What a lysine-rich, partly oily patch asks of a nanobody

How does a small antibody fragment hold a surface that is greasy in one spot and positively charged all around it? That is the problem posed by this face of the target, an MmcQ-like protein from Bacillota. Oily side chains call for a close-fitting oily partner, while the lysines nearby call for negative charge, and one loop has to supply both. All structures and binding outcomes here are computed; none has been measured.

The target's sequence is: MLELRQYCLDKKGAAEDFPFGEDIHVMKVGGKMFALLATGENGLQISLKCEPDLAETLRFQYQAIKPGYHLNKRHWNTVEVDGTVPEQELLSQIDLSYHLVFKGLPKAKQQLIHS

The starting nanobody's sequence is: QVQLQESGGGLVQAGGSLRLSCAASGHTSSTYIMGWFRQAPGKEREFVGAINLRDGSTSYADSVKDRFTISRDNAKNTVYLEMNNLKPEDTAVYYCAATEEEGLLGLLPYFDAYWGQGTQVTVSS

The two are predicted to dock like this:
Amino acid sequence: MLELRQYCLDKKGAAEDFPFGEDIHVMKVGGKMFALLATGENGLQISLKCEPDLAETLRFQYQAIKPGYHLNKRHWNTVEVDGTVPEQELLSQIDLSYHLVFKGLPKAKQQLIHS
Amino acid sequence: QVQLQESGGGLVQAGGSLRLSCAASGHTSSTYIMGWFRQAPGKEREFVGAINLRDGSTSYADSVKDRFTISRDNAKNTVYLEMNNLKPEDTAVYYCAATEEEGLLGLLPYFDAYWGQGTQVTVSS
């Protein structure tokens, strides 16, 4: 079983916050969220940032990928971690979300994190 | 592109009230959440509260819950922070923030945001 929390935290500069209590994990880089992990009715869910066109394509490809729950539906997907999305695809989506958020940070902060 | 201007700060005695305003200009139609943060001397900036501009729902930090109220005037592109029963620990520079990100109000600290210049609130004992 993939340990998604640890995969997120292993990213350079990643940190964890609990703005809604211990059951919801906000993964951040440079203070900005790149993943939200929560347990839903059907198990673990992870919400990830994505380019709008790719986000729609992924939702079409995978029934377990939904518009971002309580998030901007254009830029966020929520993935139900039910085994139907291949592990490599899920890790790739985490990598993409981290990259998108990191790229949006001020350049000085980017250099500090990746120094 | 959104510019934010806070006003209404000042000196007030403990137990008093104050109302801050945050006027937004520019491309305000794409803004979904506005909120308030504060930074006391020597401390990190902390979340105070936020309002969803589409449905008017609000969320507040526990330290100010039941004392502070956020409201809006969409016609003026303005959000207000009504602060009641003020305490010396409420002394801080208060900043307005606005985001184009849609989401839970408690996530505002983690979104890209436009920021105002801040307005000083000083609560004397």

Residues are numbered sequentially along each chain, not by an antibody scheme. On the target, F20, M33 and L36 form the oily centre, with P19 and V26 close by. K28, K32 and K49 bring positive charge, D17 a lone negative one, and H70, N72, H75 and W76 offer polar or aromatic edges. The binder meets them mainly with its third loop, CDR3. There L107 packs against F20, M33 and L36, Y110 hydrogen-bonds to D17, and E101 forms a salt bridge with K49.

How would binding to the target shift if the binder took on G103->I and D112->Y together?

It would probably weaken, and by a large margin, so the starting design stays the best so far. Both residues are in CDR3, where G103 lies lightly against the target's H70 and L71, and D112 lies near K32. The model finds no reliable placement for the new side chains. Swapping an acid for a neutral ring beside a lysine may hurt, but the two substitutions are not separated.

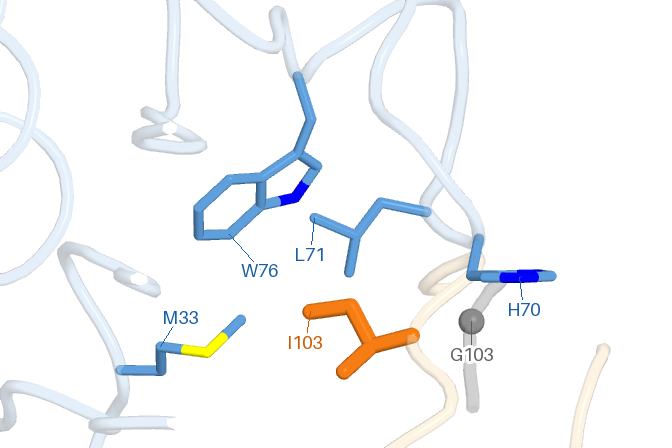
Modelled close-up of G103->I laid onto the earlier design's pose, with the old side chain in gray, the new one in orange and the target's M33, H70, L71 and W76 in blue. Only one of the repeated predictions is pictured each time, with dashes for its possible hydrogen bonds; only those that persist from model to model count as bonds in the text.

Tell me if L104->D with Y110->R compromises binding.

Yes, binding is predicted to be badly compromised, and the starting design is kept. In CDR3, L104 packs on the target's F20 and H70, while Y110 hydrogen-bonds to D17 and packs among P19, V26, K28 and M33. No dependable pose emerges for the variant. Both substitutions put charge where the binder had an oily or aromatic side chain, a likely cause, though either one might be enough.

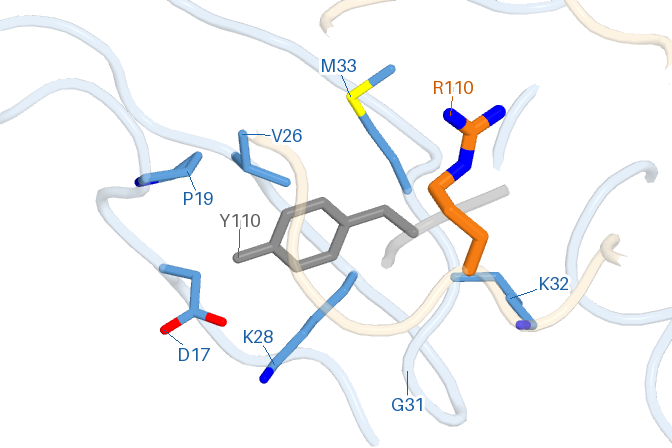
Modelled close-up of Y110->R laid onto the earlier design's pose, with the target's D17, P19, V26, K28, G31, K32 and M33.

Does binding survive E100->R plus E102->D intact?

No, it is expected to weaken, though not collapse, and the starting design remains the best so far. E100 only grazes the target's N72, and R100 finds no lasting partner. D102 still packs on N72 but loses the backbone-to-backbone hydrogen bond that E102 made there. Nearby, L105 moves onto F20 and H70, L104 and L107 let go of F20, and E101 loses its salt bridge with K49. The loop seems to have shifted to a poorer fit, and the pair shares the blame.

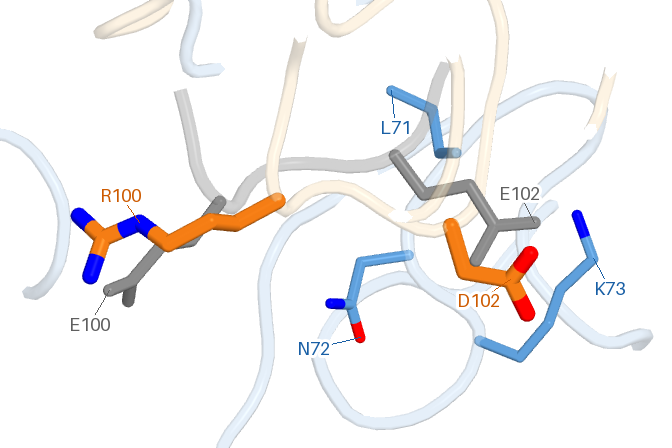
Modelled close-up of E102->D and E100->R, with the target's L71, N72 and K73.

Can you please tell me, is the Y110->W variant better, worse, or the same as the best design so far for binding the target?

Much worse, by prediction, so Y110 stays. This CDR3 tyrosine hydrogen-bonds to the target's D17, packs on P19, V26, K28 and M33, and pairs backbone to backbone with M33. With tryptophan, the model no longer gives a trustworthy pose. Tryptophan is aromatic too, but bulkier, and probably too large for a space that tyrosine fills.

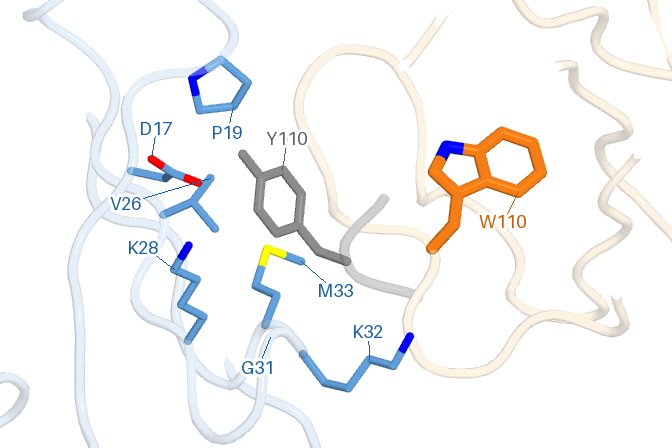
Modelled close-up of Y110->W laid onto the earlier design's pose, with the target's D17, P19, V26, K28, G31, K32 and M33.

Up, down, or flat: binding after G103->M?

Up, according to the prediction, and this becomes the best design so far. M103 touches the target's H70 and L71 as lightly as the glycine did. The changes appear elsewhere in CDR3: F111 now packs on M33 and W76, and E101 hydrogen-bonds to N72, while E101 gives up its salt bridge with K49 and E102 its packing on N72. The added oily contact from F111 may help, but methionine's own contacts do not explain the gain.

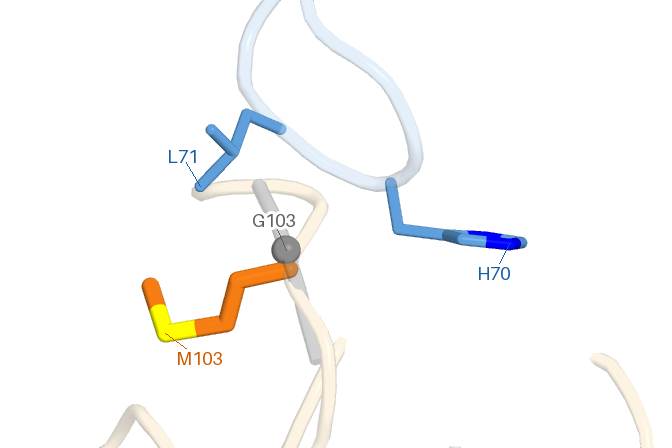
Modelled close-up of G103->M, with the target's H70 and L71.

Could F111->I give the binder a tighter hold on the target?

No, a looser hold is predicted, and the design with M103 is kept. F111, late in CDR3, packs on the target's M33 and W76; I111 merely brushes K32. E101 also loses its hydrogen bond to N72, and D112 its salt bridge with K32. Isoleucine is smaller and has no aromatic ring, which probably leaves it less able to cover M33 and W76.

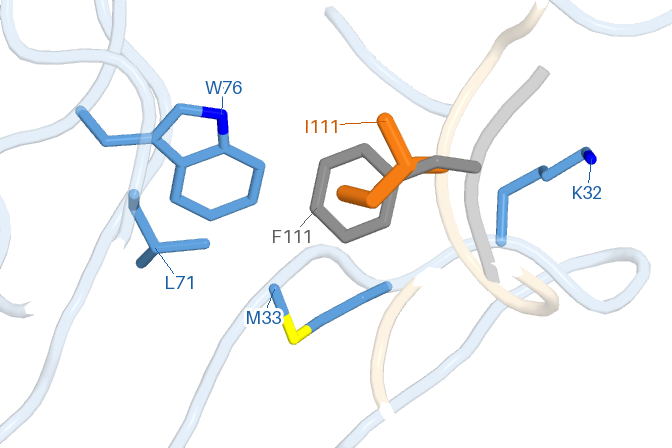
Modelled close-up of F111->I, with the target's K32, M33, L71 and W76.

How would binding to the target shift if the binder took on Y110->M?

It would probably weaken severely, so Y110 stays again. The tyrosine still has its hydrogen bond to the target's D17 and its packing across P19, V26, K28 and M33. With methionine, no confident arrangement is found. Methionine is oily enough for part of this site, but it has no hydroxyl to offer D17, which probably counts against it.

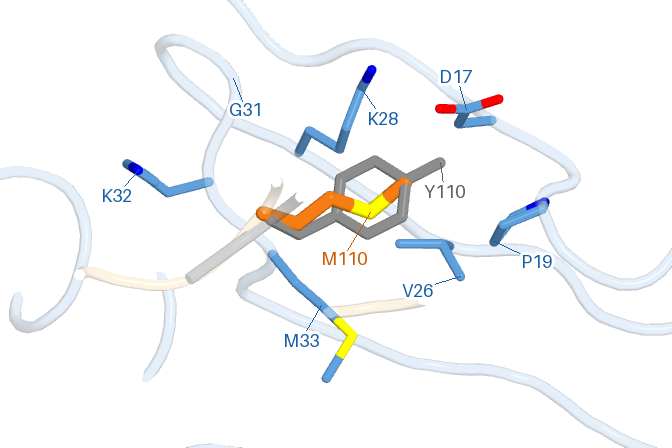
Modelled close-up of Y110->M, with the target's D17, P19, V26, K28, G31, K32 and M33.

Tell me if E102->G compromises binding.

It doesn't; binding is predicted to strengthen, and G102 joins M103 in the best design so far. E102 had a backbone-to-backbone hydrogen bond with the target's N72, whereas G102 sits only loosely by H70, L71 and N72. Around it, Y32 in CDR1 packs on N72, E100 makes a backbone hydrogen bond to N72, and E101 regains its salt bridge with K49. In exchange, E101 drops its hydrogen bond to N72, L104 its backbone pairing with H70, and F111 its packing on M33. Glycine's flexibility may let the loop settle differently.

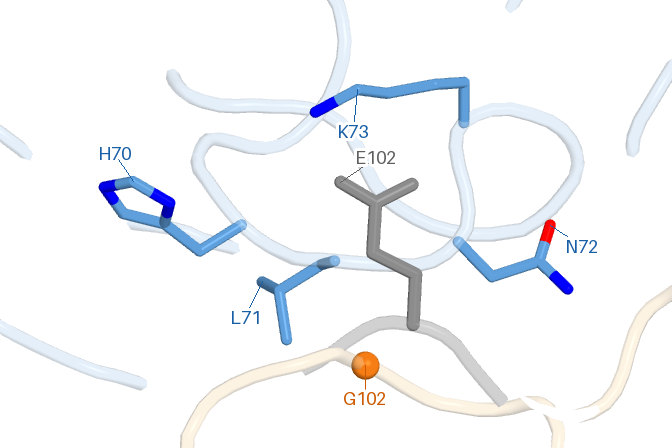
Modelled close-up of E102->G, with the target's H70, L71, N72 and K73.

Does binding survive E101->F and L107->V intact?

No, it is predicted to weaken greatly, and neither substitution is kept. E101 has a salt bridge with the target's K49, a hydrogen bond to W76 and a backbone pairing with N72. L107 fills the oily centre at F20, M33 and L36. The variant has no reliable pose. Phenylalanine cannot answer K49's charge, and valine is smaller than leucine, so either could be at fault.

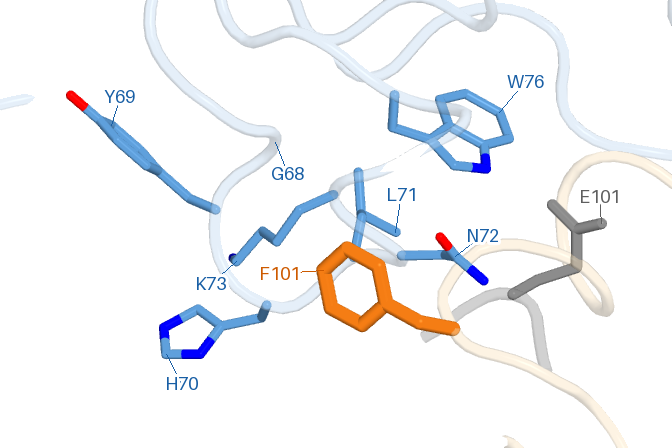
Modelled close-up of E101->F laid onto the earlier design's pose, with the target's G68, Y69, H70, L71, N72, K73 and W76.

Can you please tell me, is the D112->K variant better, worse, or the same as the best design so far for binding the target?

Far worse, the model suggests, so D112 is retained. At the end of CDR3, this aspartate forms a salt bridge with the target's K49. Its replacement has no pose worth trusting. The likely reason is simple: the substitution sets a positive charge against a positive charge.

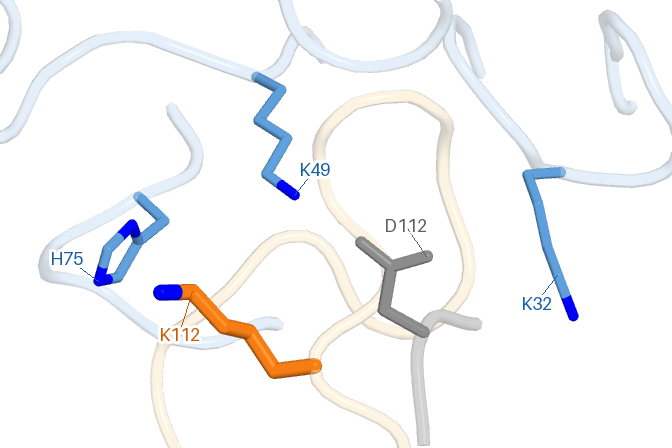
Modelled close-up of D112->K laid onto the earlier design's pose, with the target's K32, K49 and H75.

Up, down, or flat: binding after L107->I?

Down, and steeply, in the prediction; L107 stays. The leucine packs on the target's F20, M33 and L36, and with isoleucine the model loses its confident pose. The two side chains are equally oily and the same size, so the different branching is the probable culprit.

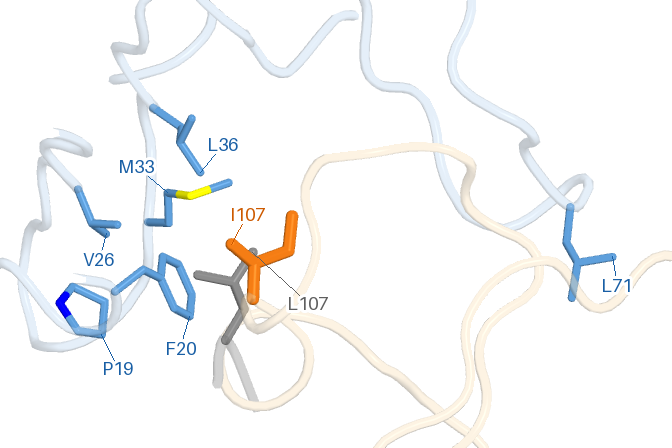
Modelled close-up of L107->I, with the target's P19, F20, V26, M33, L36 and L71.

Could F111->W give the binder a tighter hold on the target?

No, a much looser hold is predicted, and F111 is kept. In the best design so far, F111 makes a backbone hydrogen bond to the target's K32 and packs on L71. The tryptophan variant yields no dependable pose. The larger side chain may simply not fit here.

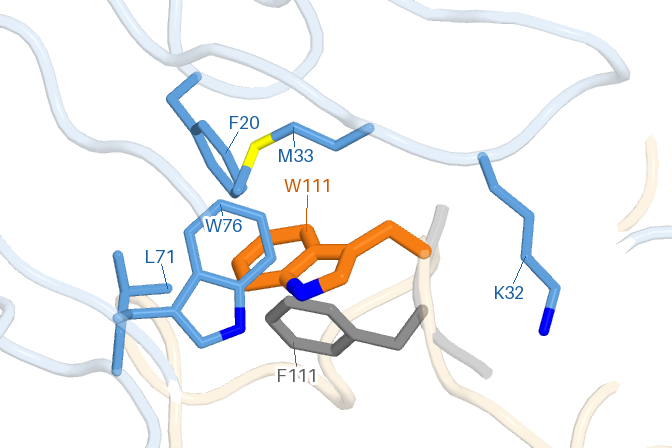
Modelled close-up of F111->W, with the target's F20, K32, M33, L71 and W76.

How would binding to the target shift if the binder took on M103->N and L107->W?

It would probably weaken by a wide margin, so both original residues remain. M103 now packs on the target's H70 and pairs with it backbone to backbone, while L107 still fills the space at F20, M33 and L36. No firm pose is found for the variant. A bulky tryptophan among those oily residues may be too much, but the polar asparagine was changed in at the same time, so the cause stays open.

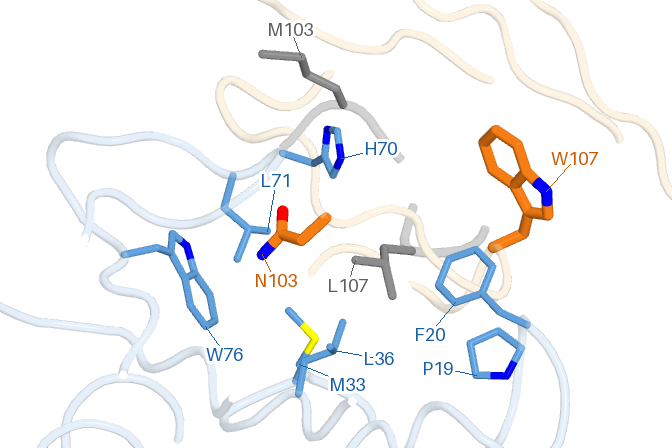
Modelled close-up of L107->W and M103->N laid onto the earlier design's pose, with the target's P19, F20, M33, L36, H70, L71 and W76.

Tell me if T31->I together with D112->E compromises binding.

It doesn't; the prediction is for stronger binding, and both substitutions enter the best design so far. Residue 31, in CDR1, has no lasting target contact before or after. D112 had a salt bridge with the target's K49; E112 lies only lightly against K32, K49 and G104. Glutamate does keep a negative charge near the lysines, but these contacts do not explain the gain, nor show which substitution brings it.

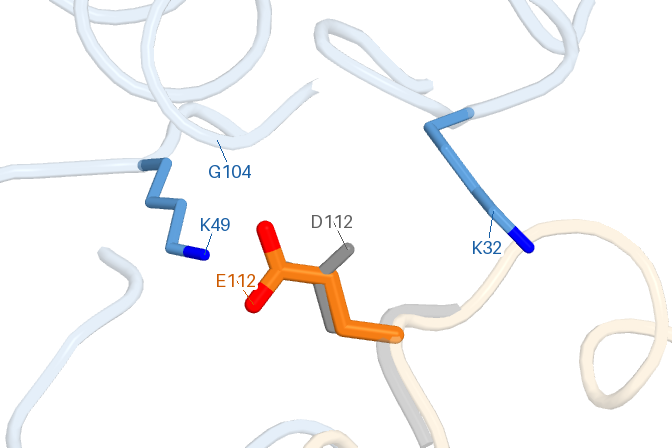
Modelled close-up of D112->E, with the target's K32, K49 and G104.

Does binding survive F111->L intact?

Yes, and it is predicted to improve, so L111 is carried forward. The backbone hydrogen bond to the target's K32 remains, while the packing on L71 goes. Nearby, E101 trades its salt bridge with K49 for a hydrogen bond to H75 and packing against it. Leucine is smaller than phenylalanine and still oily, which may ease the fit, though the contacts alone do not settle the matter.

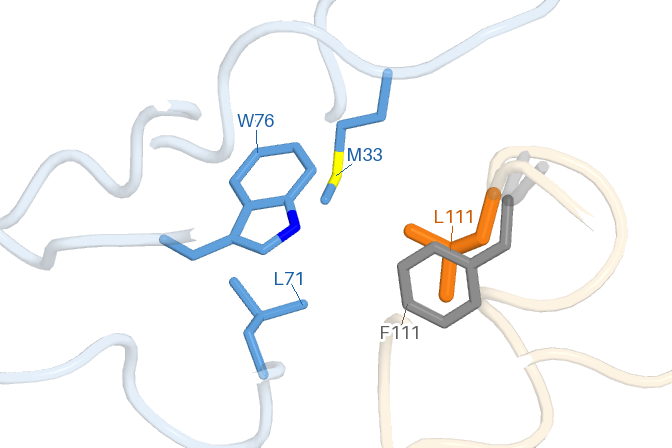
Modelled close-up of F111->L, with the target's M33, L71 and W76.

Can you please tell me, is the Y110->R variant better, worse, or the same as the best design so far for binding the target?

Far worse, by prediction, and Y110 stays. Here arginine arrives without any partner substitution, so in this design it is enough by itself to undo the predicted binding. Tyrosine's hydrogen bond to the target's D17 and its packing on P19, V26 and K28 have no confident replacement. A positive charge close to K28 is a plausible reason.

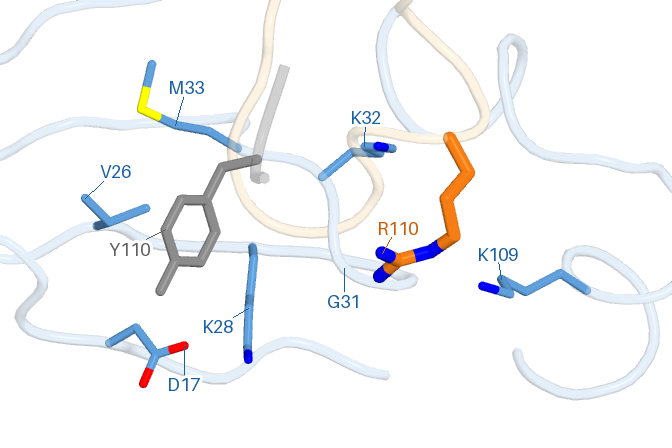
Modelled close-up of Y110->R laid onto the earlier design's pose, with the target's D17, V26, K28, G31, K32, M33 and K109.

Up, down, or flat: binding after P109->E and Y110->F?

Down, by a large predicted margin, so neither is adopted. P109 makes a backbone hydrogen bond to the target's K32, and Y110 has its usual bond to D17 and its packing on P19, V26 and K28. The variant has no trustworthy pose. Phenylalanine keeps the ring but lacks the hydroxyl, a likely loss beside D17, yet P109->E may contribute as much.

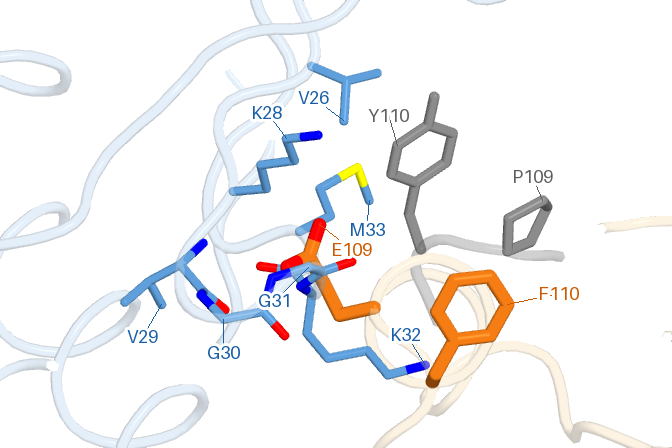
Modelled close-up of Y110->F and P109->E laid onto the earlier design's pose, with the target's V26, K28, V29, G30, G31, K32 and M33.

Which design stands as the overall best? It is the one carrying T31->I, E102->G, G103->M, F111->L and D112->E, predicted to bind far better than the start, with a confident modelled interface.

The final nanobody's sequence is: QVQLQESGGGLVQAGGSLRLSCAASGHTSSIYIMGWFRQAPGKEREFVGAINLRDGSTSYADSVKDRFTISRDNAKNTVYLEMNNLKPEDTAVYYCAATEEGMLLGLLPYLEAYWGQGTQVTVSS

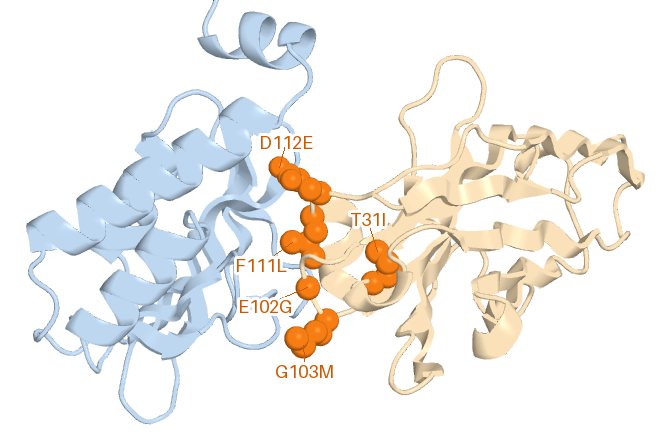
The whole modelled complex of the final design, with the target in pale blue, the binder in pale orange and the side chains that differ from the start as orange spheres.

So what does this target want from a binder? The predictions favor a CDR3 built around two anchors. Position 110 wants tyrosine, which reaches D17 while packing on P19, V26 and K28: tryptophan, methionine and arginine each fail alone, and phenylalanine fails alongside P109->E. Position 107 wants leucine against F20, M33 and L36; isoleucine fails alone, while valine and tryptophan fail only in company, so they are less clearly judged.

Around those anchors, negative charge suits the lysines. In the final model E112 forms a salt bridge with K49, and E101 hydrogen-bonds to H75 and W76. Lysine at 112 is predicted to be very harmful. Glutamate there is favored only as part of a pair, and the case for E101 rests on its contacts and on one failed double substitution.

The remaining positions call for modest side chains. At 111 leucine is favored over phenylalanine, and tryptophan is strongly disfavored; isoleucine also did worse, but in an earlier design. Glycine at 102 and methionine at 103 are each favored on their own evidence, although their contacts explain little. L104 packs on F20 and H70 and is best left oily, a cautious lesson, since aspartate was tried there only together with Y110->R. What the predictions advise against is positive charge facing the lysines, and extra bulk at 110 or 111.